# Designing a minibinder against a secreted Aequorivita protein

The target is a secreted protein from Aequorivita: MKTIKTISFAFIIAFFSTSLAAQEFQVPQNVTLQNESDFKNYESDVVNAVTWLENTPVNQQSAKRKEVNTFLLQWMTGTPTISIDLGEFQTGLTADNPDLLVMYLAGWSKFAIENPAEKDNKLMCNLAAVKSVLNLYSNNLGKGISKNKKIEKLLKMDESKLQAYVQKEIK

The starting minibinder is: MSERIEALRELLERLEDIDYDEFLKEIRKAFKEKKKEGGDDDDDDDDYFSLEELVELLVRKEQ

All structures and binding outcomes here are computed, and none comes from an experiment.

## The binder's helices and long loop

The starting binder is our template, the best design so far. The first design changes E to R at position 13, F to Y at 23 and L to F at 24. Binder E13 has no steady partner, F23 touches target L73 and L101, and L24 lies against target A95 through P98 and L101. How would these mutations change the predicted interaction?

They would weaken it greatly, leaving no reliable bound structure. Both contacting side chains grow, so crowding near target L101 is one possible cause.

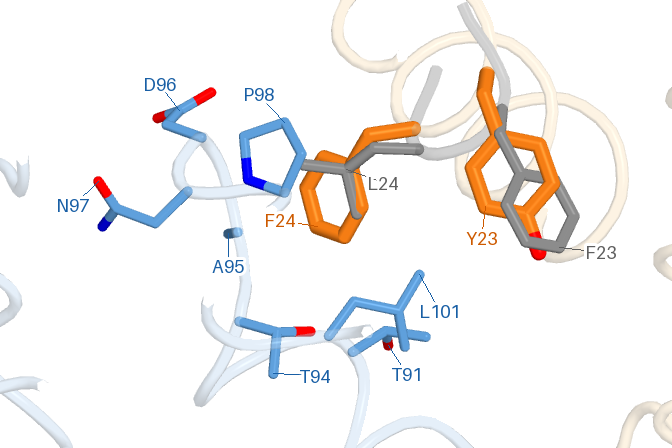
Binder L to F at 24 and F to Y at 23, with old side chains gray, new ones orange and target residues, including P98 and L101, blue. Each close-up shows one of several predicted models, with close polar atoms joined by dashes; only those that persist from model to model count as bonds in the text.

Next come Y to H at position 20, E to A at 52 and L to F at 54. Binder Y20 touches target K66, N69, L73 and V102 and hydrogen-bonds to T70. Binder E52 grazes target T77, and L54 meets target L86. Can we expect this design to outperform the template?

No, it is predicted to fall far short. With no dependable placement on the target, the three effects cannot be separated.

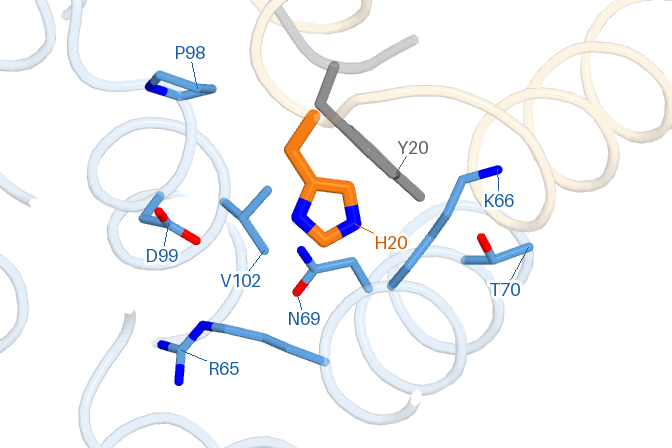
Binder Y to H at 20, laid onto the template's pose beside target K66, N69 and T70.

Take F to Y at position 23, F to A at 31 and Y to E at 48. Binder F23 touches target L73 and L101, and F31 covers target L86, G87 and T91. Binder Y48 lies along target D85 through G87 and hydrogen-bonds to the I170 backbone. What happens to predicted affinity?

It drops sharply, and the binding position becomes uncertain. Removing two rings may leave target L86 and G87 poorly covered.

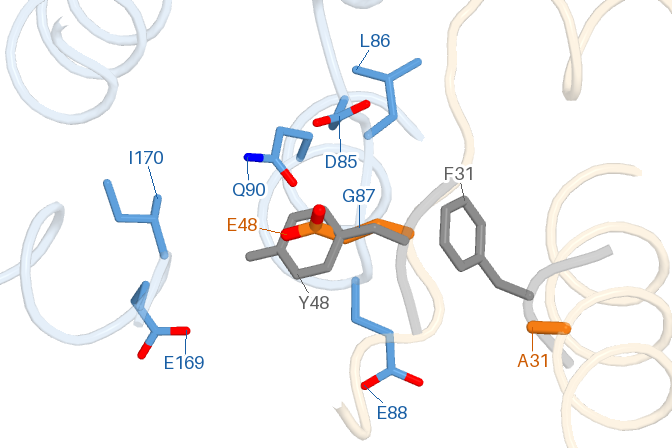
Binder Y to E at 48 and F to A at 31, near target L86, G87 and I170.

Now consider L to I at position 12, F to L at 31 and Y to R at 48. Binder L12 rests on target Q74, T77 and G78, while F31 and Y48 share target L86 and G87. Is this a predicted improvement?

No, it is a step backward, with no trustworthy complex. The loss is smaller than in the previous design, perhaps because leucine preserves more bulk at 31 than alanine.

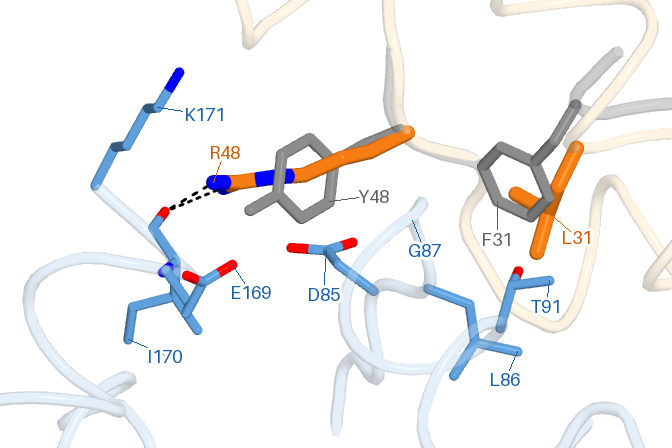
Binder Y to R at 48 and F to L at 31, near target L86, T91 and I170.

Another design changes E to L at position 13, I to Y at 18 and L to I at 51. Binder E13 lacks steady contacts, and I18 skims target K66 and L73. Binder L51 sits among target L73, M76, T77 and L105, with a backbone hydrogen bond to I84. Is binding predicted to be stronger?

No, it appears far weaker, and no clear arrangement emerges. Isoleucine branches closer to the backbone than leucine and may fit this hydrophobic site poorly.

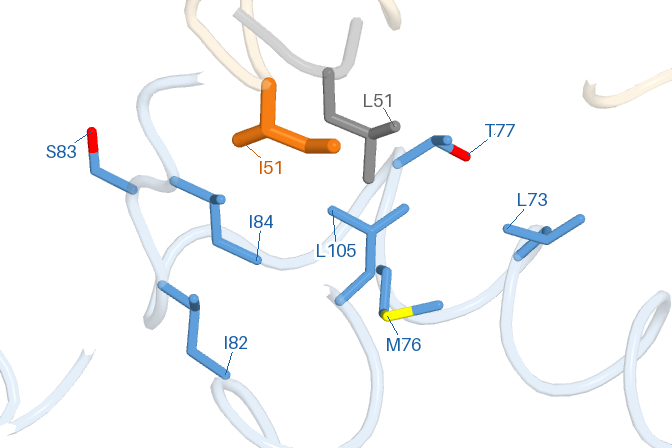
Binder L to I at 51, among target L73, M76, I84 and L105.

Suppose we change R to K at position 4, F to P at 31 and Y to G at 48. Binder R4 hydrogen-bonds to the backbone of target G78, and both rings cover target L86 and G87. How would the modelled interaction respond?

It would weaken severely, with no well-defined complex. Besides the lost packing, proline lacks a backbone hydrogen-bond donor and may disrupt the binder's second helix.

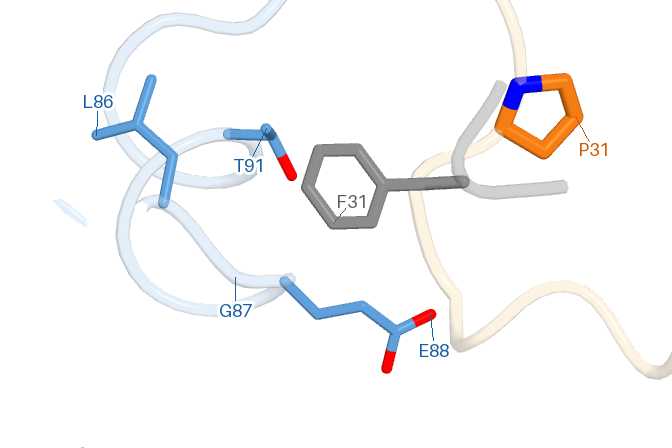
Binder F to P at 31, laid onto the template's pose near target L86, G87 and T91.

The next mutations are E to N at position 16, F to N at 31 and L to H at 51. Binder E16 brushes target T70 and Q74, F31 covers target L86, and L51 occupies the site around target M76. Is it fair to expect better binding?

No, predicted binding is much worse, and the placement is unreliable. Two hydrophobic contacts become polar, which probably makes them costlier to bury.

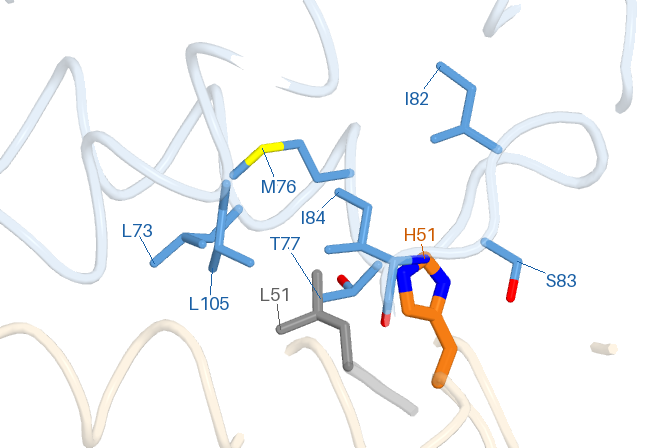
Binder L to H at 51, beside target L73, M76 and L105.

Try L to I at position 24, F to Y at 49 and L to I at 54. Binder L24 touches the patch around target P98, F49 pairs its backbone with that of target L86, and L54 leans on that same leucine. How does computed affinity change?

It falls, and there is no dependable structure to explain why. Chemistry is largely preserved, so side-chain shape may matter.

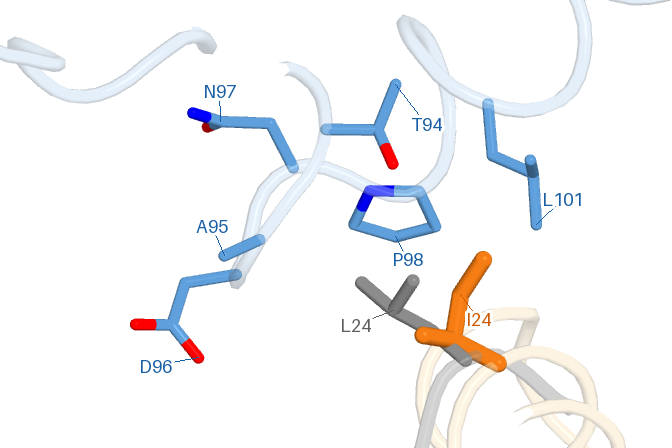
Binder L to I at 24, near target A95, P98 and L101.

Here the mutations are R to H at position 4, L to Q at 15 and L to K at 24. Binder R4 bonds to target G78, L15 touches target L73 and Q74, and L24 reaches target P98 and L101. Does predicted binding improve?

No, it takes a large step backward, with no convincing bound position. Glutamine and lysine probably make poor partners for the target's leucines.

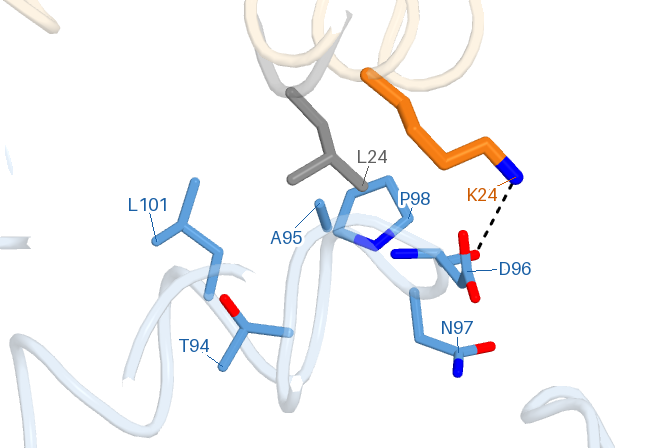
Binder L to K at 24, near target D96, P98 and L101.

Now change I to L at position 18, D to I at 21 and L to Q at 51. Binder I18 grazes target K66 and L73, D21 grazes target P98, and L51 nestles against target M76 and L105. Should we expect tighter binding?

No, it is predicted to be much weaker, with the complex again uncertain. Glutamine's polar amide may be ill suited to the site at 51. The starting binder remains the template.

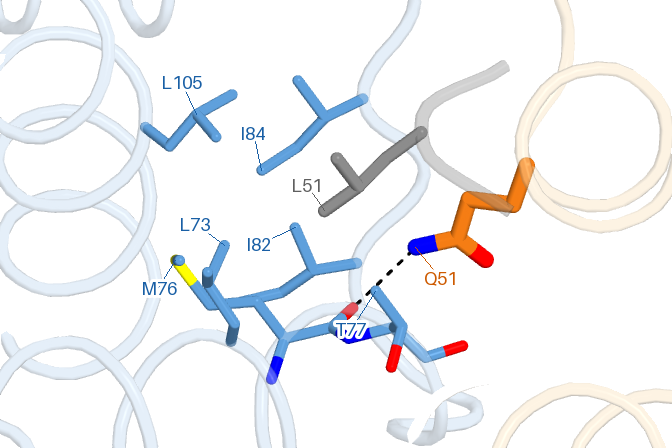
Binder L to Q at 51, among target M76, I84 and L105.

## Around target T77 and the neighboring strand

This design changes L to I at position 15, I to V at 27 and E to R at 52. Binder L15 touches target L73 and Q74, I27 meets target L101, and E52 only skims target T77. What would this do to the predicted interaction?

It would strengthen it, and all three mutations enter the template. Binder I15 keeps its partners and adds target T77, which R52 also presses against, while V27 only brushes target T91 and L101. Elsewhere, binder L8 gains target F39, and L51 trades target T77 for I84. The rearranged packing may explain the gain, though no single mutation can take credit.

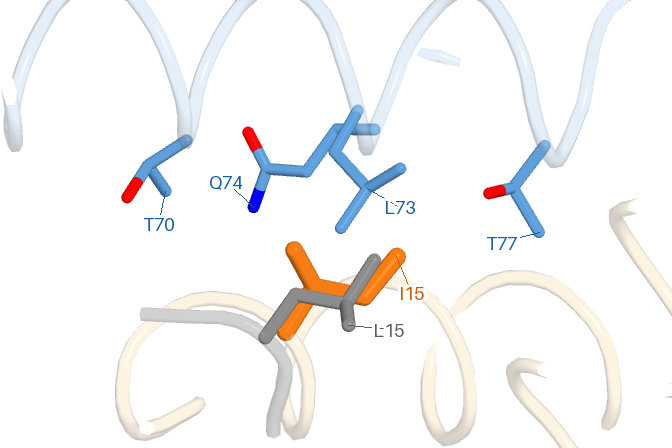
Binder L to I at 15, beside target L73, Q74 and T77.

On this template come L to A at position 12, R to Q at 52 and L to V at 54. Binder L12 spans target L33, Q74, T77 and G78, R52 touches target T77, and L54 touches target L86. Is this design expected to outperform the template?

No, it underperforms badly in the prediction. Binder A12 reaches only target Q74, and V54 scarcely reaches target L86. Binder Q52 gains a hydrogen bond to the backbone of target T77, apparently too little to offset the lost packing.

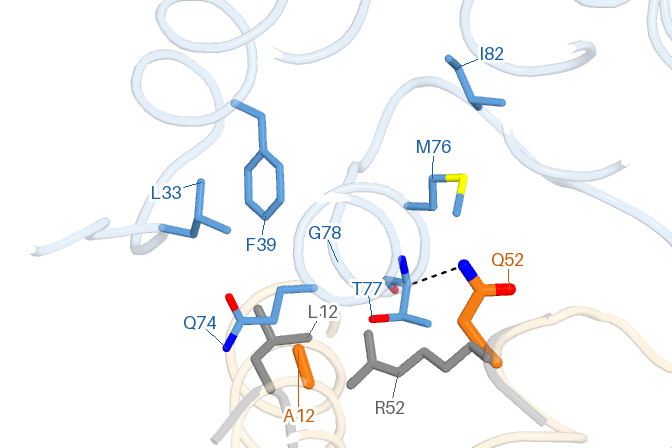
Binder L to A at 12 and R to Q at 52, near target L33, Q74 and T77.

Consider I to L at position 15, L to F at 51 and V to Y at 55. Binder I15 and V55 both touch target T77, while L51 fits among target L73, M76, I84 and L105. Which way does predicted affinity move?

It falls steeply, leaving no reliable complex. Leucine at 15 was accommodated in the starting binder, so crowding by the two new rings seems the likelier cause.

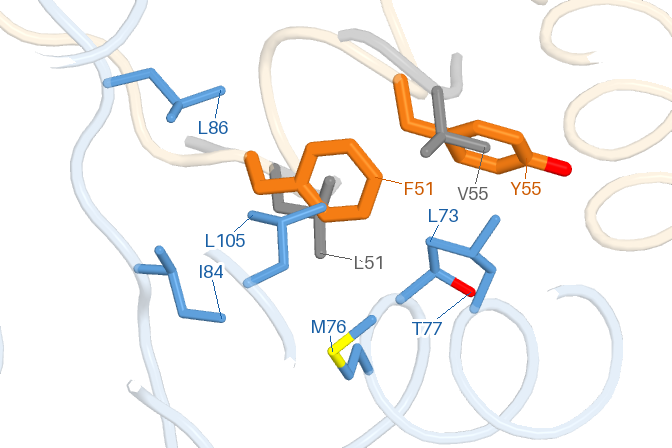
Binder L to F at 51 and V to Y at 55, near target M76, T77 and I84.

Next are E to Q at position 16, F to V at 49 and L to R at 51. Binder E16 now touches target T70, F49 bonds to the backbone of target L86, and L51 fills the site beside target I84. Is this an improvement in modelled binding?

No, it is a major setback, with no credible placement. Burying arginine's charge among hydrophobic residues is a plausible reason.

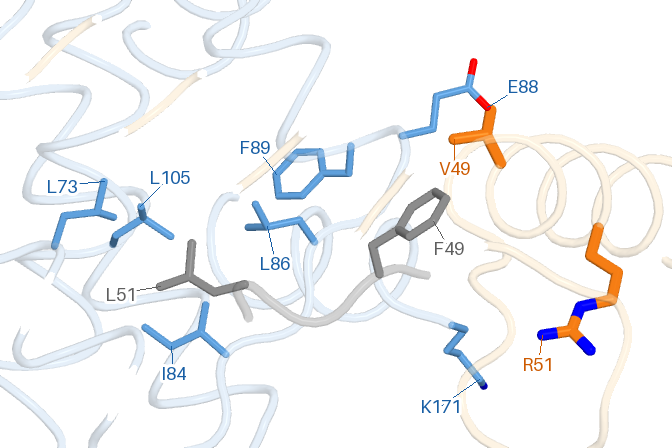
Binder L to R at 51 and F to V at 49, laid onto the template's pose near target I84, L86 and L105.

## The flanks near target P98, K66 and I170

Take L to F at position 8, L to I at 24 and Y to F at 48. Binder L8 touches target F39, and L24 covers target A95 through P98 and L101. Binder Y48 lines target D85 through G87 and bonds to I170. Is stronger binding predicted?

No, it appears weaker. Binder F8 adds target L33 and G78, but I24 loses target A95, F48 loses target D85 and the I170 bond, and L12 loses target T77. These losses may outweigh the new packing.

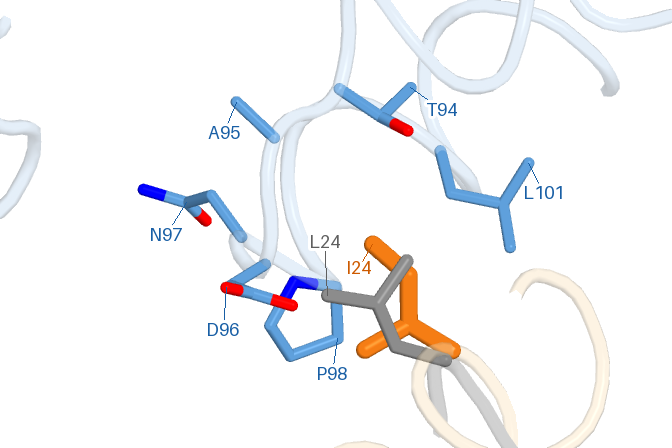
Binder L to I at 24, beside target A95, P98 and L101.

Now change Y to P at position 20, D to K at 45 and D to A at 47. Binder Y20 hydrogen-bonds to target N69 and T70 and touches L73 and V102. In the binder's long loop, D45 has no steady partner and D47 grazes target L86 and G87. How would the computed interaction change?

It would strengthen, making this the new template. Binder P20 rests on target K66 and N69 without tyrosine's hydrogen bonds, while binder D19 and D21 gain salt bridges to target K66. Proline often suits the start of a helix and may position these neighbors. Binder K45 stays free and A47 makes only glancing contact, though a less acidic loop could also help near target E88.

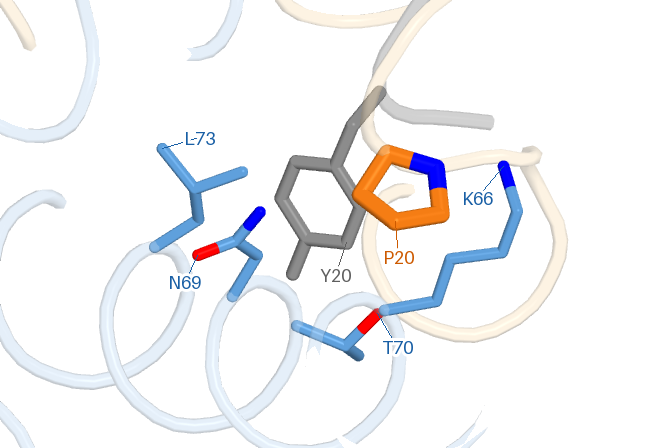
Binder Y to P at 20, with the old binder laid onto the new pose near target K66, N69 and T70.

The next design changes R to Q at position 9, R to I at 28 and Y to K at 48. Binder R9 brushes target Q34, and R28 touches target A95 and D96, hydrogen-bonding to the former. Binder Y48 covers target D85 through G87 and bonds to E169 and I170. Can we say it outperforms the template in predicted binding?

Yes, and all three mutations carry forward. Binder Q9 hydrogen-bonds to the backbone of target L33, and I28 settles against target T91, A95 and L101. Binder K48 retains a bond to target I170 without the ring's packing. The hydrophobic contact at 28 may compensate, but the effects are not isolated.

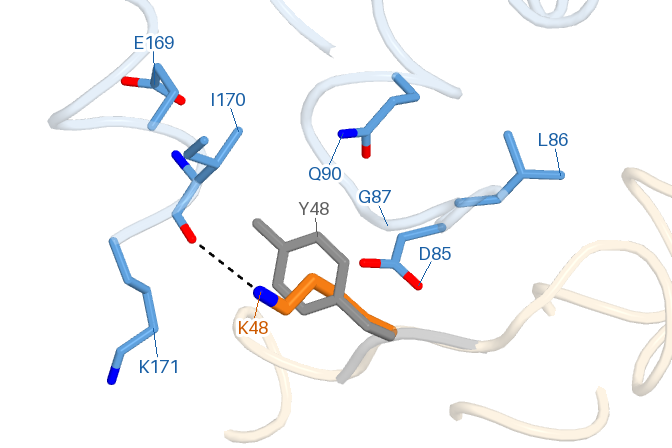
Binder Y to K at 48, near target D85, E169 and I170.

## Along the binder's first helix

Consider E to P at position 3, E to G at 16 and K to M at 61. Binder E3 and K61 have no lasting contacts, and E16 only skims target T70 and Q74. How does predicted affinity respond?

It stays about the same, so the template is kept. Binder P3 and M61 remain free and G16 remains marginal, suggesting that these positions contribute little.

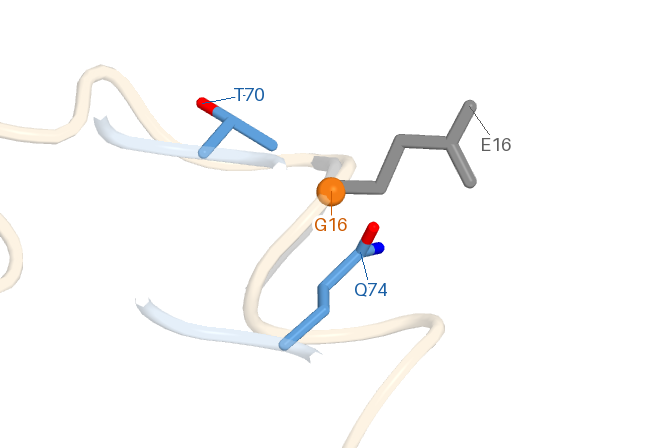
Binder E to G at 16, near target T70 and Q74.

Now take L to I at position 11, L to I at 12 and D to N at 46. Binder L11 grazes target T77, L12 touches target L33 and Q74, and D46 grazes target K171. Is this a predicted improvement?

No, it is a step backward. The mutated positions keep their partners, I12 adds target G78, and binder R52 gains hydrogen bonds to target T77 and T79. However, binder L8 loses target Q34 and F39, and Q9 loses its bond to target L33. The adjacent isoleucines may shift the first helix.

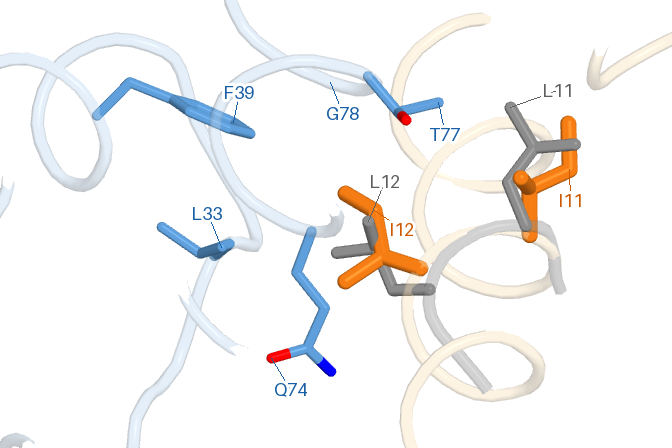
Binder L to I at both 11 and 12, near target L33, F39, Q74 and T77.

## The whole interface

The best design carries Q9, I15, P20, V27, I28, K45, A47, K48 and R52. It is predicted to bind far better than the starting binder, with a confidently modelled interface.

Its sequence is: MSERIEALQELLERIEDIDPDEFLKEVIKAFKEKKKEGGDDDDDKDAKFSLRELVELLVRKEQ

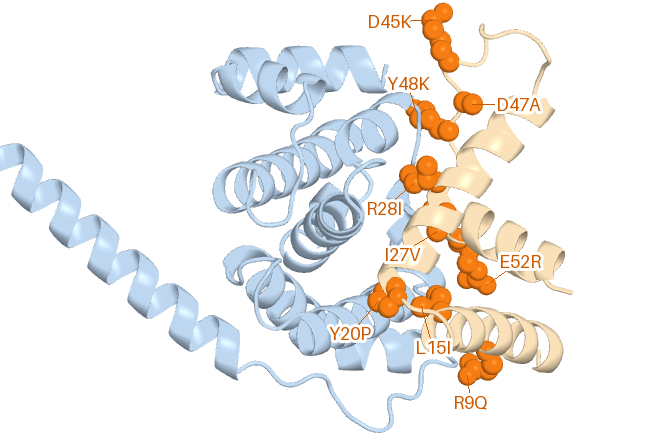
The final complex, with the target pale blue, the binder pale orange and side chains that differ from the start as orange spheres.

The predictions favor a fitted hydrophobic surface: binder L8 and L12 against target F39, L33 and Q74, binder I15, F23 and V55 around target L73 and T77, binder L24 and I28 near target L101, and binder F31 and L54 on target L86. Leucine at 51 appears especially well suited to target M76 and L105, since every design replacing it fares far worse.

They also favor backbone pairing of binder F49 and L51 with target L86 and I84, acidic residues flanking binder P20 opposite target K66, and binder K35 opposite target E88. Binder Q9 and K48 supply hydrogen bonds to the target's backbone, and neither position 20 nor 48 requires a ring.

Because mutations always come in groups, these preferences are inferences. Within that limit, the predictions argue against shrinking binder positions 12 and 31, putting proline inside the second helix, or placing polar, bulkier or differently branched side chains at 24 and 51.